Interviewer: The target is a bacterial addiction module antidote protein of the HigA family: MAKFGEAALTRPGHPGPYIRAQVLDRFDLSVTDAAEAVGITRAAFSAFLNGRASLSADMALRIEKAFAISMAQLMHMQCDYDIAQAQAREGEISVPRFIPSQRPPNQPGLFEQKGDRK

The starting design is a 91-residue minibinder: MSAEERIRARHRRRLEKLERQFLRSEREYVQGARERPHEFSGRLPHMPPEEQERYIEEEVAEFMRDNGRDFERDLRKAERRYDRDLAELRA

A model of the two together, with the target as the first chain:
Amino acid sequence: MAKFGEAALTRPGHPGPYIRAQVLDRFDLSVTDAAEAVGITRAAFSAFLNGRASLSADMALRIEKAFAISMAQLMHMQCDYDIAQAQAREGEISVPRFIPSQRPPNQPGLFEQKGDRK
Amino acid sequence: MSAEERIRARHRRRLEKLERQFLRSEREYVQGARERPHEFSGRLPHMPPEEQERYIEEEVAEFMRDNGRDFERDLRKAERRYDRDLAELRA
């Protein structure tokens, strides 16, 4: 197994499929019933469950209140998922490291102040 | 109304609700994708307009597939609940 394959296998998944397994399948709840339990539309909850929408803190709190699953755990899963997705797109983003100037601060100069307007 | 007839009526109302909510979900998602695509996806500002249209079309298609699978799962769950209710009545 290549090292990349092992890293990919250990990355956490989106919290949506986890909630489906731990709540909907465990309690035999429909998407409709679960969405009602947390007080959101079925469309929004379905998108979340299938990994198409990110978990908000509001939704995580609703899930914790309704189903006693830690909102902190769920937000960490979402954060780890977002990090993995961003890392997969690393090559599409070109941002150089900011390098601070070594010049003395602020000699009066035409560019030091907000001078581009007018 | 007999106990069995009450269980059957509840099951019928359940199925009607599931279908209503399934269809509403499709309408709301498609409408949102057409009217407010920026709220639909955080990736859109970073791609050309031509790609944005294709991306939205693919997202809608994938939602429709996922929504259909969820509807089928929900129907199976409702059927199991109905079977349990009948079994409890007859035991």

How does it sit?

Designer: Every structure and binding change here is a computational prediction, not an observation. The binder's second helix makes most of the contacts, setting acidic side chains against target Arg20, Arg42 and Arg52, and basic ones against target Asp25 and Asp28. Its first helix reaches target Thr32, Glu36, Arg42 and Ala43. This design is our initial reference.

Interviewer: What does Asp66Gln + Asp74Leu do to that second helix?

Designer: Asp66 touches target Asn50 and forms a salt bridge with Arg52. Asp74 rests against target Ser30 and Val31, hydrogen-bonds to the Val31 backbone and pairs with Arg42. The calculation strongly disfavors the mutant and gives no reliable placement. Leucine cannot make Asp74's polar contacts, a plausible cause, though both mutations remove a charge.

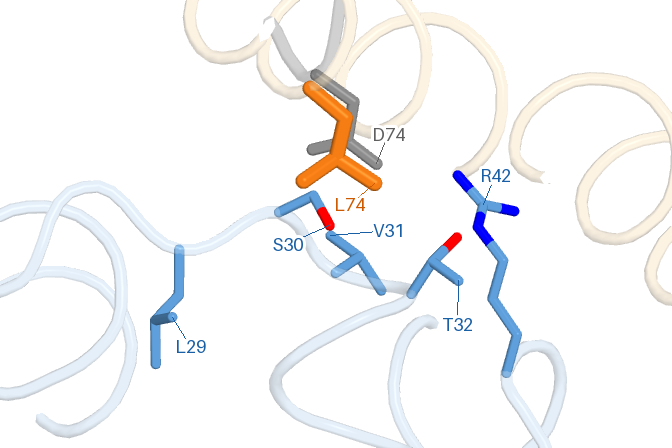
Asp74Leu overlaid on the reference pose, with the old side chain gray, the new one orange, and target residues including Val31 and Arg42 blue. Throughout, dashed lines are the polar contacts of just the one model drawn; the text follows the consensus of the predictions, so the two can differ.

Interviewer: And Phe71Trp + Arg80Tyr?

Designer: On the same helix, Phe71 grazes target Arg42, and Arg80 pairs with target Asp28. This mutant is heavily disfavored, and its position is uncertain. Tryptophan may be too bulky, and tyrosine cannot supply the salt bridge.

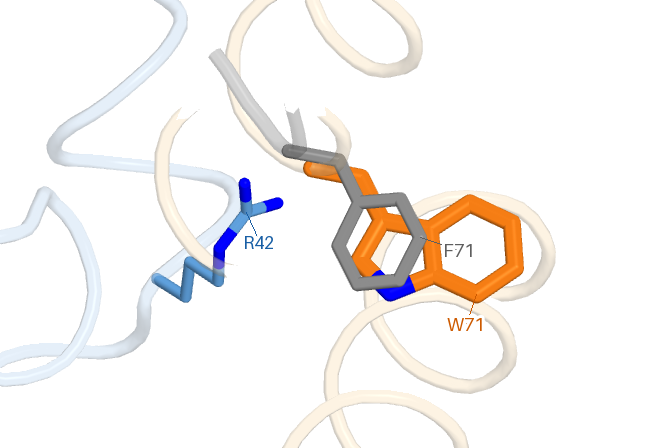
Phe71Trp beside target Arg42.

Interviewer: What about Ser25Ala + Asp70Glu?

Designer: Ser25, in the first helix, hydrogen-bonds to target Arg42 and touches Ala43. Asp70, in the second, pairs with target Arg20, touches Val31 and hydrogen-bonds to Ser46 and Asn50. The calculation disfavors the pair. Glu70 keeps those partners, Ala25 lies against target Arg42 and Ala43, and binder Phe63 now meets Ala43. The lost serine hydrogen bond or strain in the longer glutamate could be responsible.

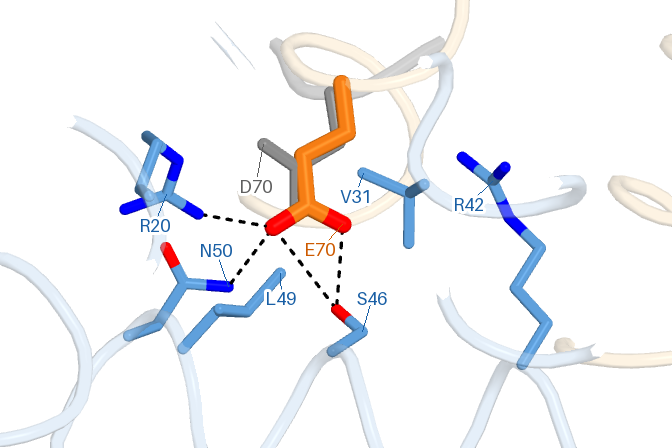
Asp70Glu among target Arg20, Val31, Ser46 and Asn50.

Interviewer: How does Lys17Arg + Asp66Phe fare?

Designer: Lys17, in the first helix, touches target Thr32 and pairs with Glu36; Asp66 meets target Asn50 and Arg52. The calculation is essentially indifferent. Arg17 bridges to target Asp33 and Glu36, while Phe66 covers target Ser46, Ala47, Asn50 and Arg52. These gains may offset the salt bridges to Arg52 lost from binder Asp66 and Glu59.

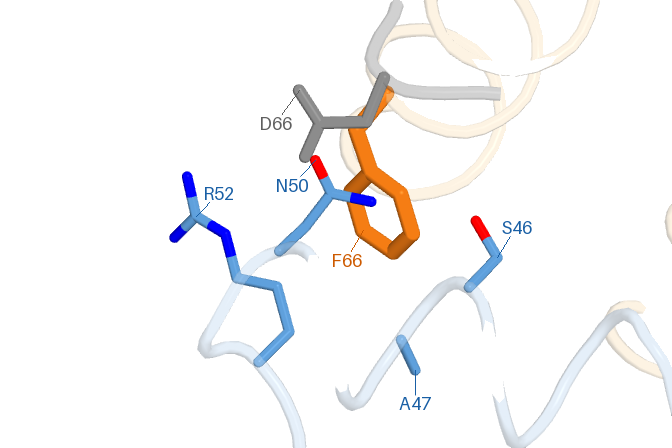
Asp66Phe with target Ser46, Ala47, Asn50 and Arg52.

Interviewer: Take Gln21Arg + Asp66His.

Designer: Gln21 leans from the first helix onto target Thr32, and Asp66 pairs with target Arg52. The mutant is strongly disfavored, with no dependable pose. Since position 66 can lose its charge in the phenylalanine mutant, Arg21 is a suspect, but histidine may also fit badly.

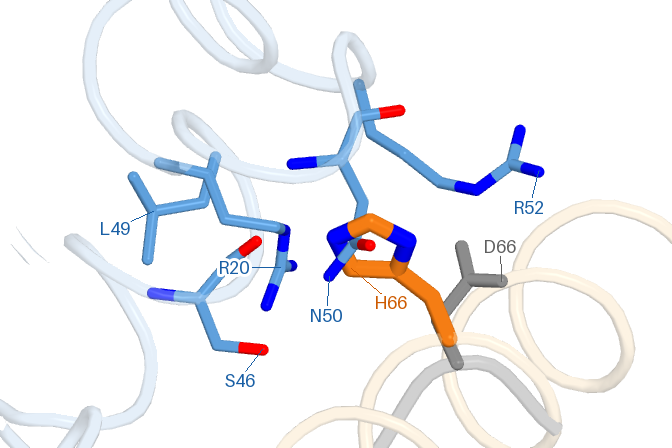
Asp66His overlaid on the reference pose, near target Asn50 and Arg52.

Interviewer: What happens with Lys17Arg + Phe22Tyr?

Designer: Lys17 meets target Thr32 and Glu36, while Phe22, also in the first helix, brushes target Arg42. The calculation disfavors this by a wide margin and cannot place it reliably. Arg17 is tolerated alongside Phe66, so the added tyrosine hydroxyl seems the likelier problem.

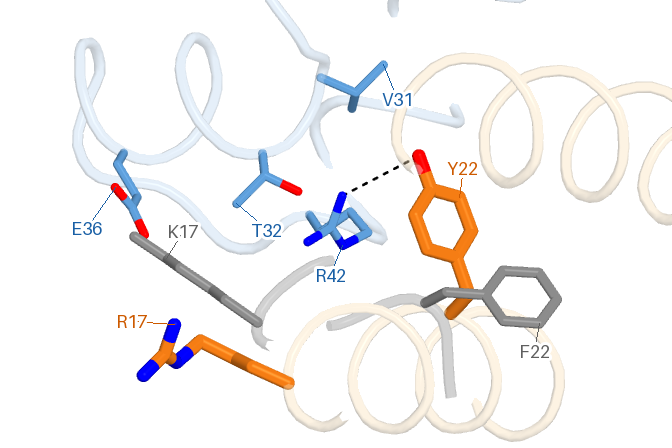
Lys17Arg + Phe22Tyr with target Thr32, Glu36 and Arg42.

Interviewer: And Arg14Met + Asp74Glu?

Designer: Arg14, in the first helix, only just reaches target Asp33; Asp74 links the target's Val31 backbone and Arg42. Here the mutant is heavily disfavored and its docking unresolved. Glutamate preserves the charge, so length may matter at 74, although Met14 could contribute.

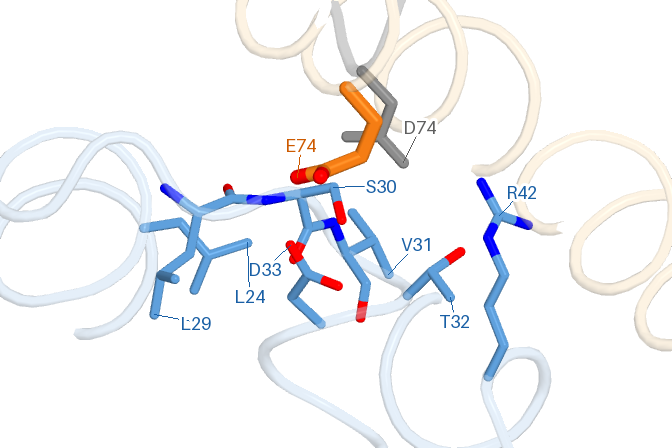
Asp74Glu overlaid on the reference pose, near target Ser30, Val31 and Arg42.

Interviewer: What of Leu18Ile + Phe71Ile?

Designer: Leu18, in the first helix, lightly touches target Ser30 and Thr32, as Phe71 does target Arg42. The calculation strongly disfavors the combination, leaving no trustworthy pose. Such faint contacts do not explain that; isoleucine's branching near the backbone might disturb the binder's own helices.

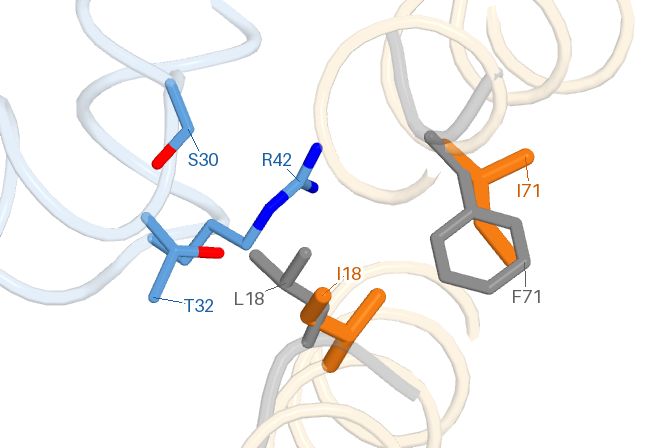
Leu18Ile + Phe71Ile with target Ser30, Thr32 and Arg42.

Interviewer: How about Asp70Glu + Lys77Phe?

Designer: Asp70 engages target Arg20, Val31, Ser46 and Asn50. Farther along the second helix, Lys77 pairs with target Asp25, lies against Asp28 and Leu29, and hydrogen-bonds to the Leu24 and Leu29 backbones. This pair is strongly disfavored, without a settled placement. Phenylalanine offers none of lysine's polar bonds, perhaps compounding a cost from Glu70.

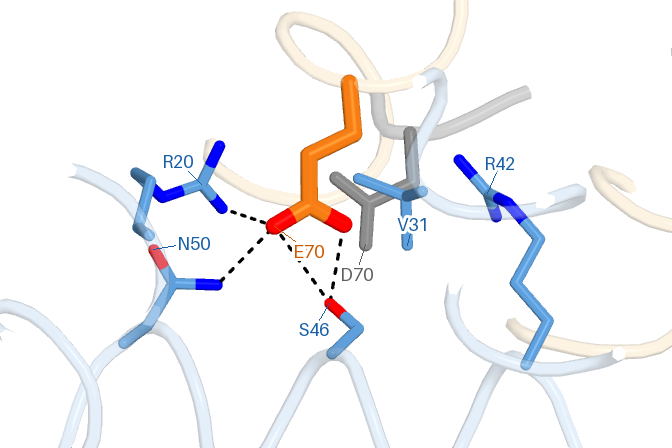
Asp70Glu near target Arg20, Ser46 and Asn50.

Interviewer: And Arg14Asn + Lys77Ser?

Designer: Arg14 skims target Asp33, and Lys77 holds the target stretch from Leu24 to Leu29. The calculation disfavors the mutant. Asn14 has no stable contact, Ser77 hydrogen-bonds to target Asp28, and binder Arg73 takes over target Leu24 and Asp25. Serine may be too short to replace lysine's packing, though the mutation at 14 could also count.

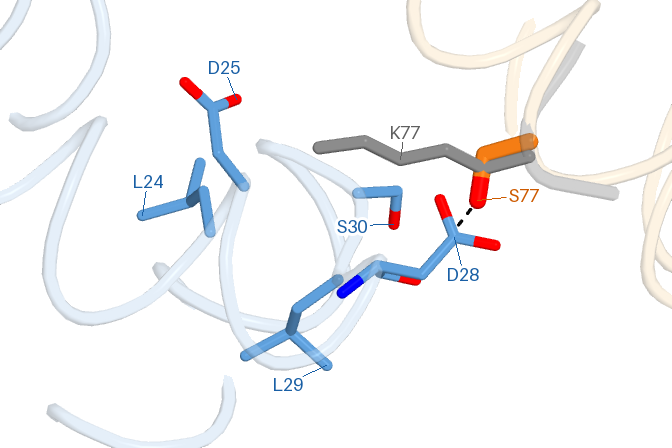
Lys77Ser beside target Leu24, Asp25, Asp28 and Leu29.

Interviewer: What does Glu59Arg + Lys77Met give?

Designer: Glu59, in the second helix, pairs with target Arg52, and Lys77 with target Asp25 beside the loop it touches. The mutant is neither favored nor disfavored. Arg59 finds no lasting partner, but Met77 lies along target Asp28, Leu29 and Ser30, while binder Arg73 picks up target Asp25 and the Leu29 backbone. A long, flexible side chain may suffice when a neighbor supplies the charge.

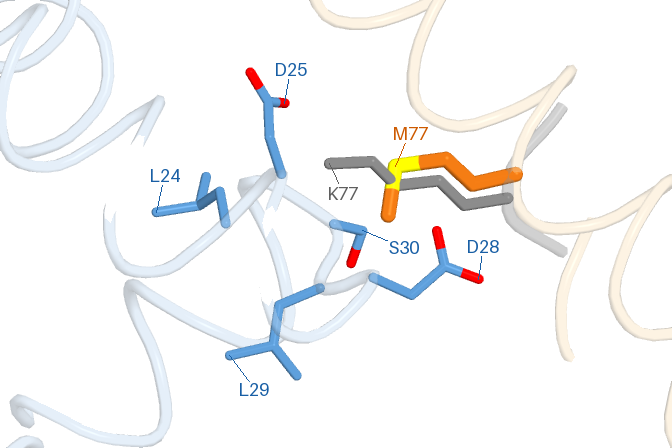
Lys77Met alongside target Asp28, Leu29 and Ser30.

Interviewer: Consider Ser25Thr + Asp74Glu.

Designer: Ser25 and Asp74 both engage target Arg42, and Asp74 also bonds to the target's Val31 backbone. The calculation heavily disfavors this and yields no clear pose. That again suggests glutamate is too long at 74, without clearing threonine.

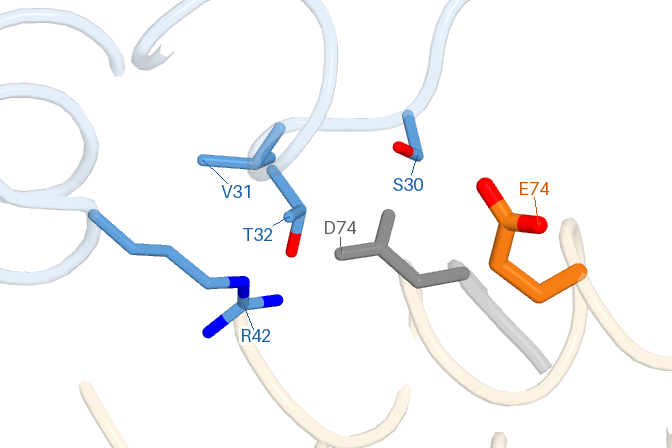
Asp74Glu with target Ser30, Val31, Thr32 and Arg42.

Interviewer: And Lys17Arg + Asp70Ser?

Designer: Lys17 pairs with target Glu36; Asp70 ties together target Arg20, Ser46 and Asn50. This mutant is strongly disfavored. Ser70 only grazes the target, Arg17 has no steady partner, and binder Ser25 and Lys77 lose their bonds to target Arg42 and Asp25, respectively. New contacts, including binder Tyr29 against target Ala47, suggest that the interface shifts without the Asp70 anchor.

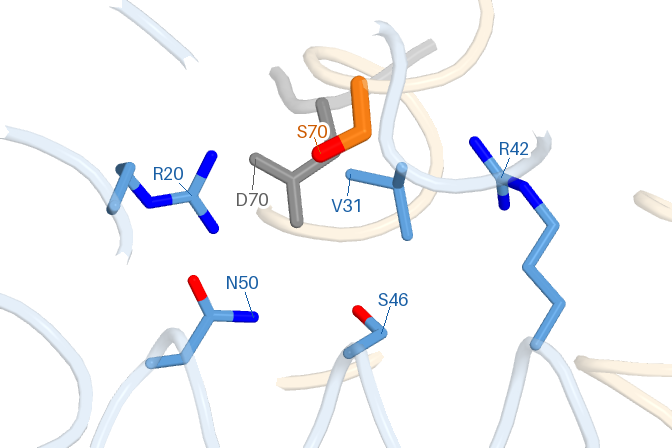
Asp70Ser near target Arg20, Val31 and Arg42.

Interviewer: What about Phe22Leu + Arg80Tyr?

Designer: Phe22 brushes target Arg42, and Arg80 pairs with target Asp28. The calculation disfavors the mutant by a large margin, leaving its placement uncertain. Both Tyr80 mutants give up that salt bridge, but each also replaces a phenylalanine, so the cause remains ambiguous.

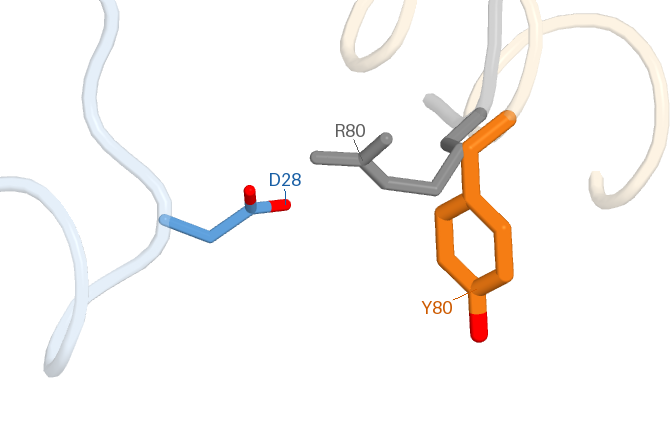
Arg80Tyr beside target Asp28.

Interviewer: How does Lys17Arg + Gln21Glu fare?

Designer: Both original residues touch target Thr32, and Lys17 also pairs with target Glu36. The calculation favors this mutant, which becomes the reference. The replacements keep those contacts, and binder Asn67 gains a hydrogen bond to target Ser46. The local contacts explain little. Glu21's charge might suit the surroundings of target Arg42, but neither mutation can be credited alone.

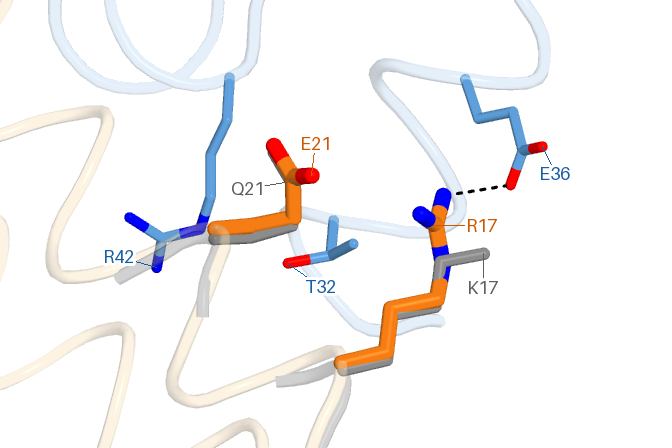
Lys17Arg + Gln21Glu with target Thr32, Glu36 and Arg42.

Interviewer: And Ser25Ala + Asn67Asp, on that reference?

Designer: Ser25 sits against target Arg42 and Ala43, hydrogen-bonding to Arg42 and the Ala43 backbone. Asn67, in the second helix, hydrogen-bonds to target Arg42 and Ser46. The pair is favored by the calculation and carried forward. Ala25 retains the packing, while Asp67 keeps the Ser46 bond and holds Arg42 through a salt bridge and its own backbone. The added charge pairing plausibly outweighs serine's lost bonds, though the mutations' effects are not separated.

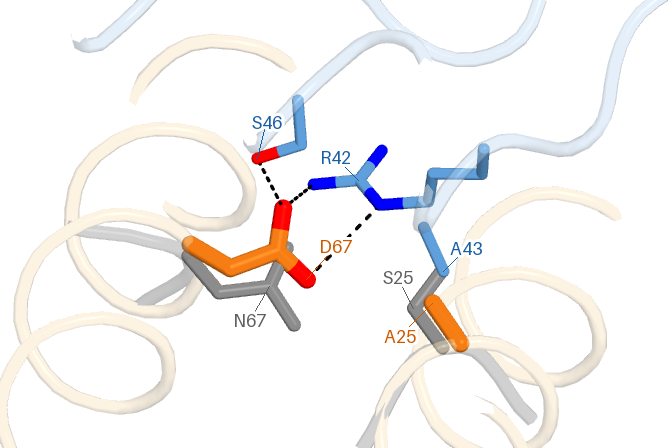
Ser25Ala + Asn67Asp with target Arg42, Ala43 and Ser46.

Interviewer: Which design is best overall?

Designer: The one carrying Lys17Arg + Gln21Glu + Ser25Ala + Asn67Asp, which the calculation strongly favors over the start, with a confidently predicted interface: MSAEERIRARHRRRLERLEREFLRAEREYVQGARERPHEFSGRLPHMPPEEQERYIEEEVAEFMRDDGRDFERDLRKAERRYDRDLAELRA

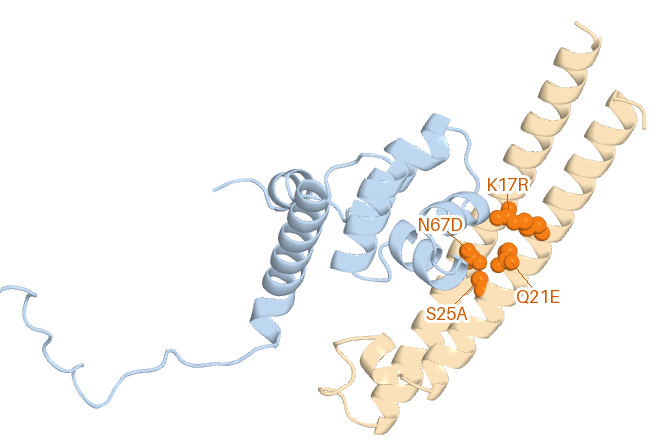
The final complex, with the target pale blue, the binder pale orange and the side chains that differ from the start as orange spheres.

Interviewer: So what does this target want from a binder?

Designer: The predictions favor short acidic side chains on the second helix: Asp70 facing target Arg20 and Asn50, and Asp67 and Asp74 around target Arg42, with Asp74 also reaching the Val31 backbone. Binder Lys77 and Arg80 complement target Asp25 and Asp28. On the first helix, the favored combination places Arg17 by target Asp33 and Glu36, Glu21 against target Thr32, and a small Ala25 against target Arg42 and Ala43.

Binder Glu62 and Asp66 pair with target Arg52, though packing appears able to stand in for charge with Phe66, as it does with Met77. The predictions argue against lengthening or removing the acids at 70 and 74, and for caution with Arg21, Ser77, Phe77, Tyr80 or replacements of binder Leu18, Phe22 and Phe71. Each of these lessons rests on paired mutations.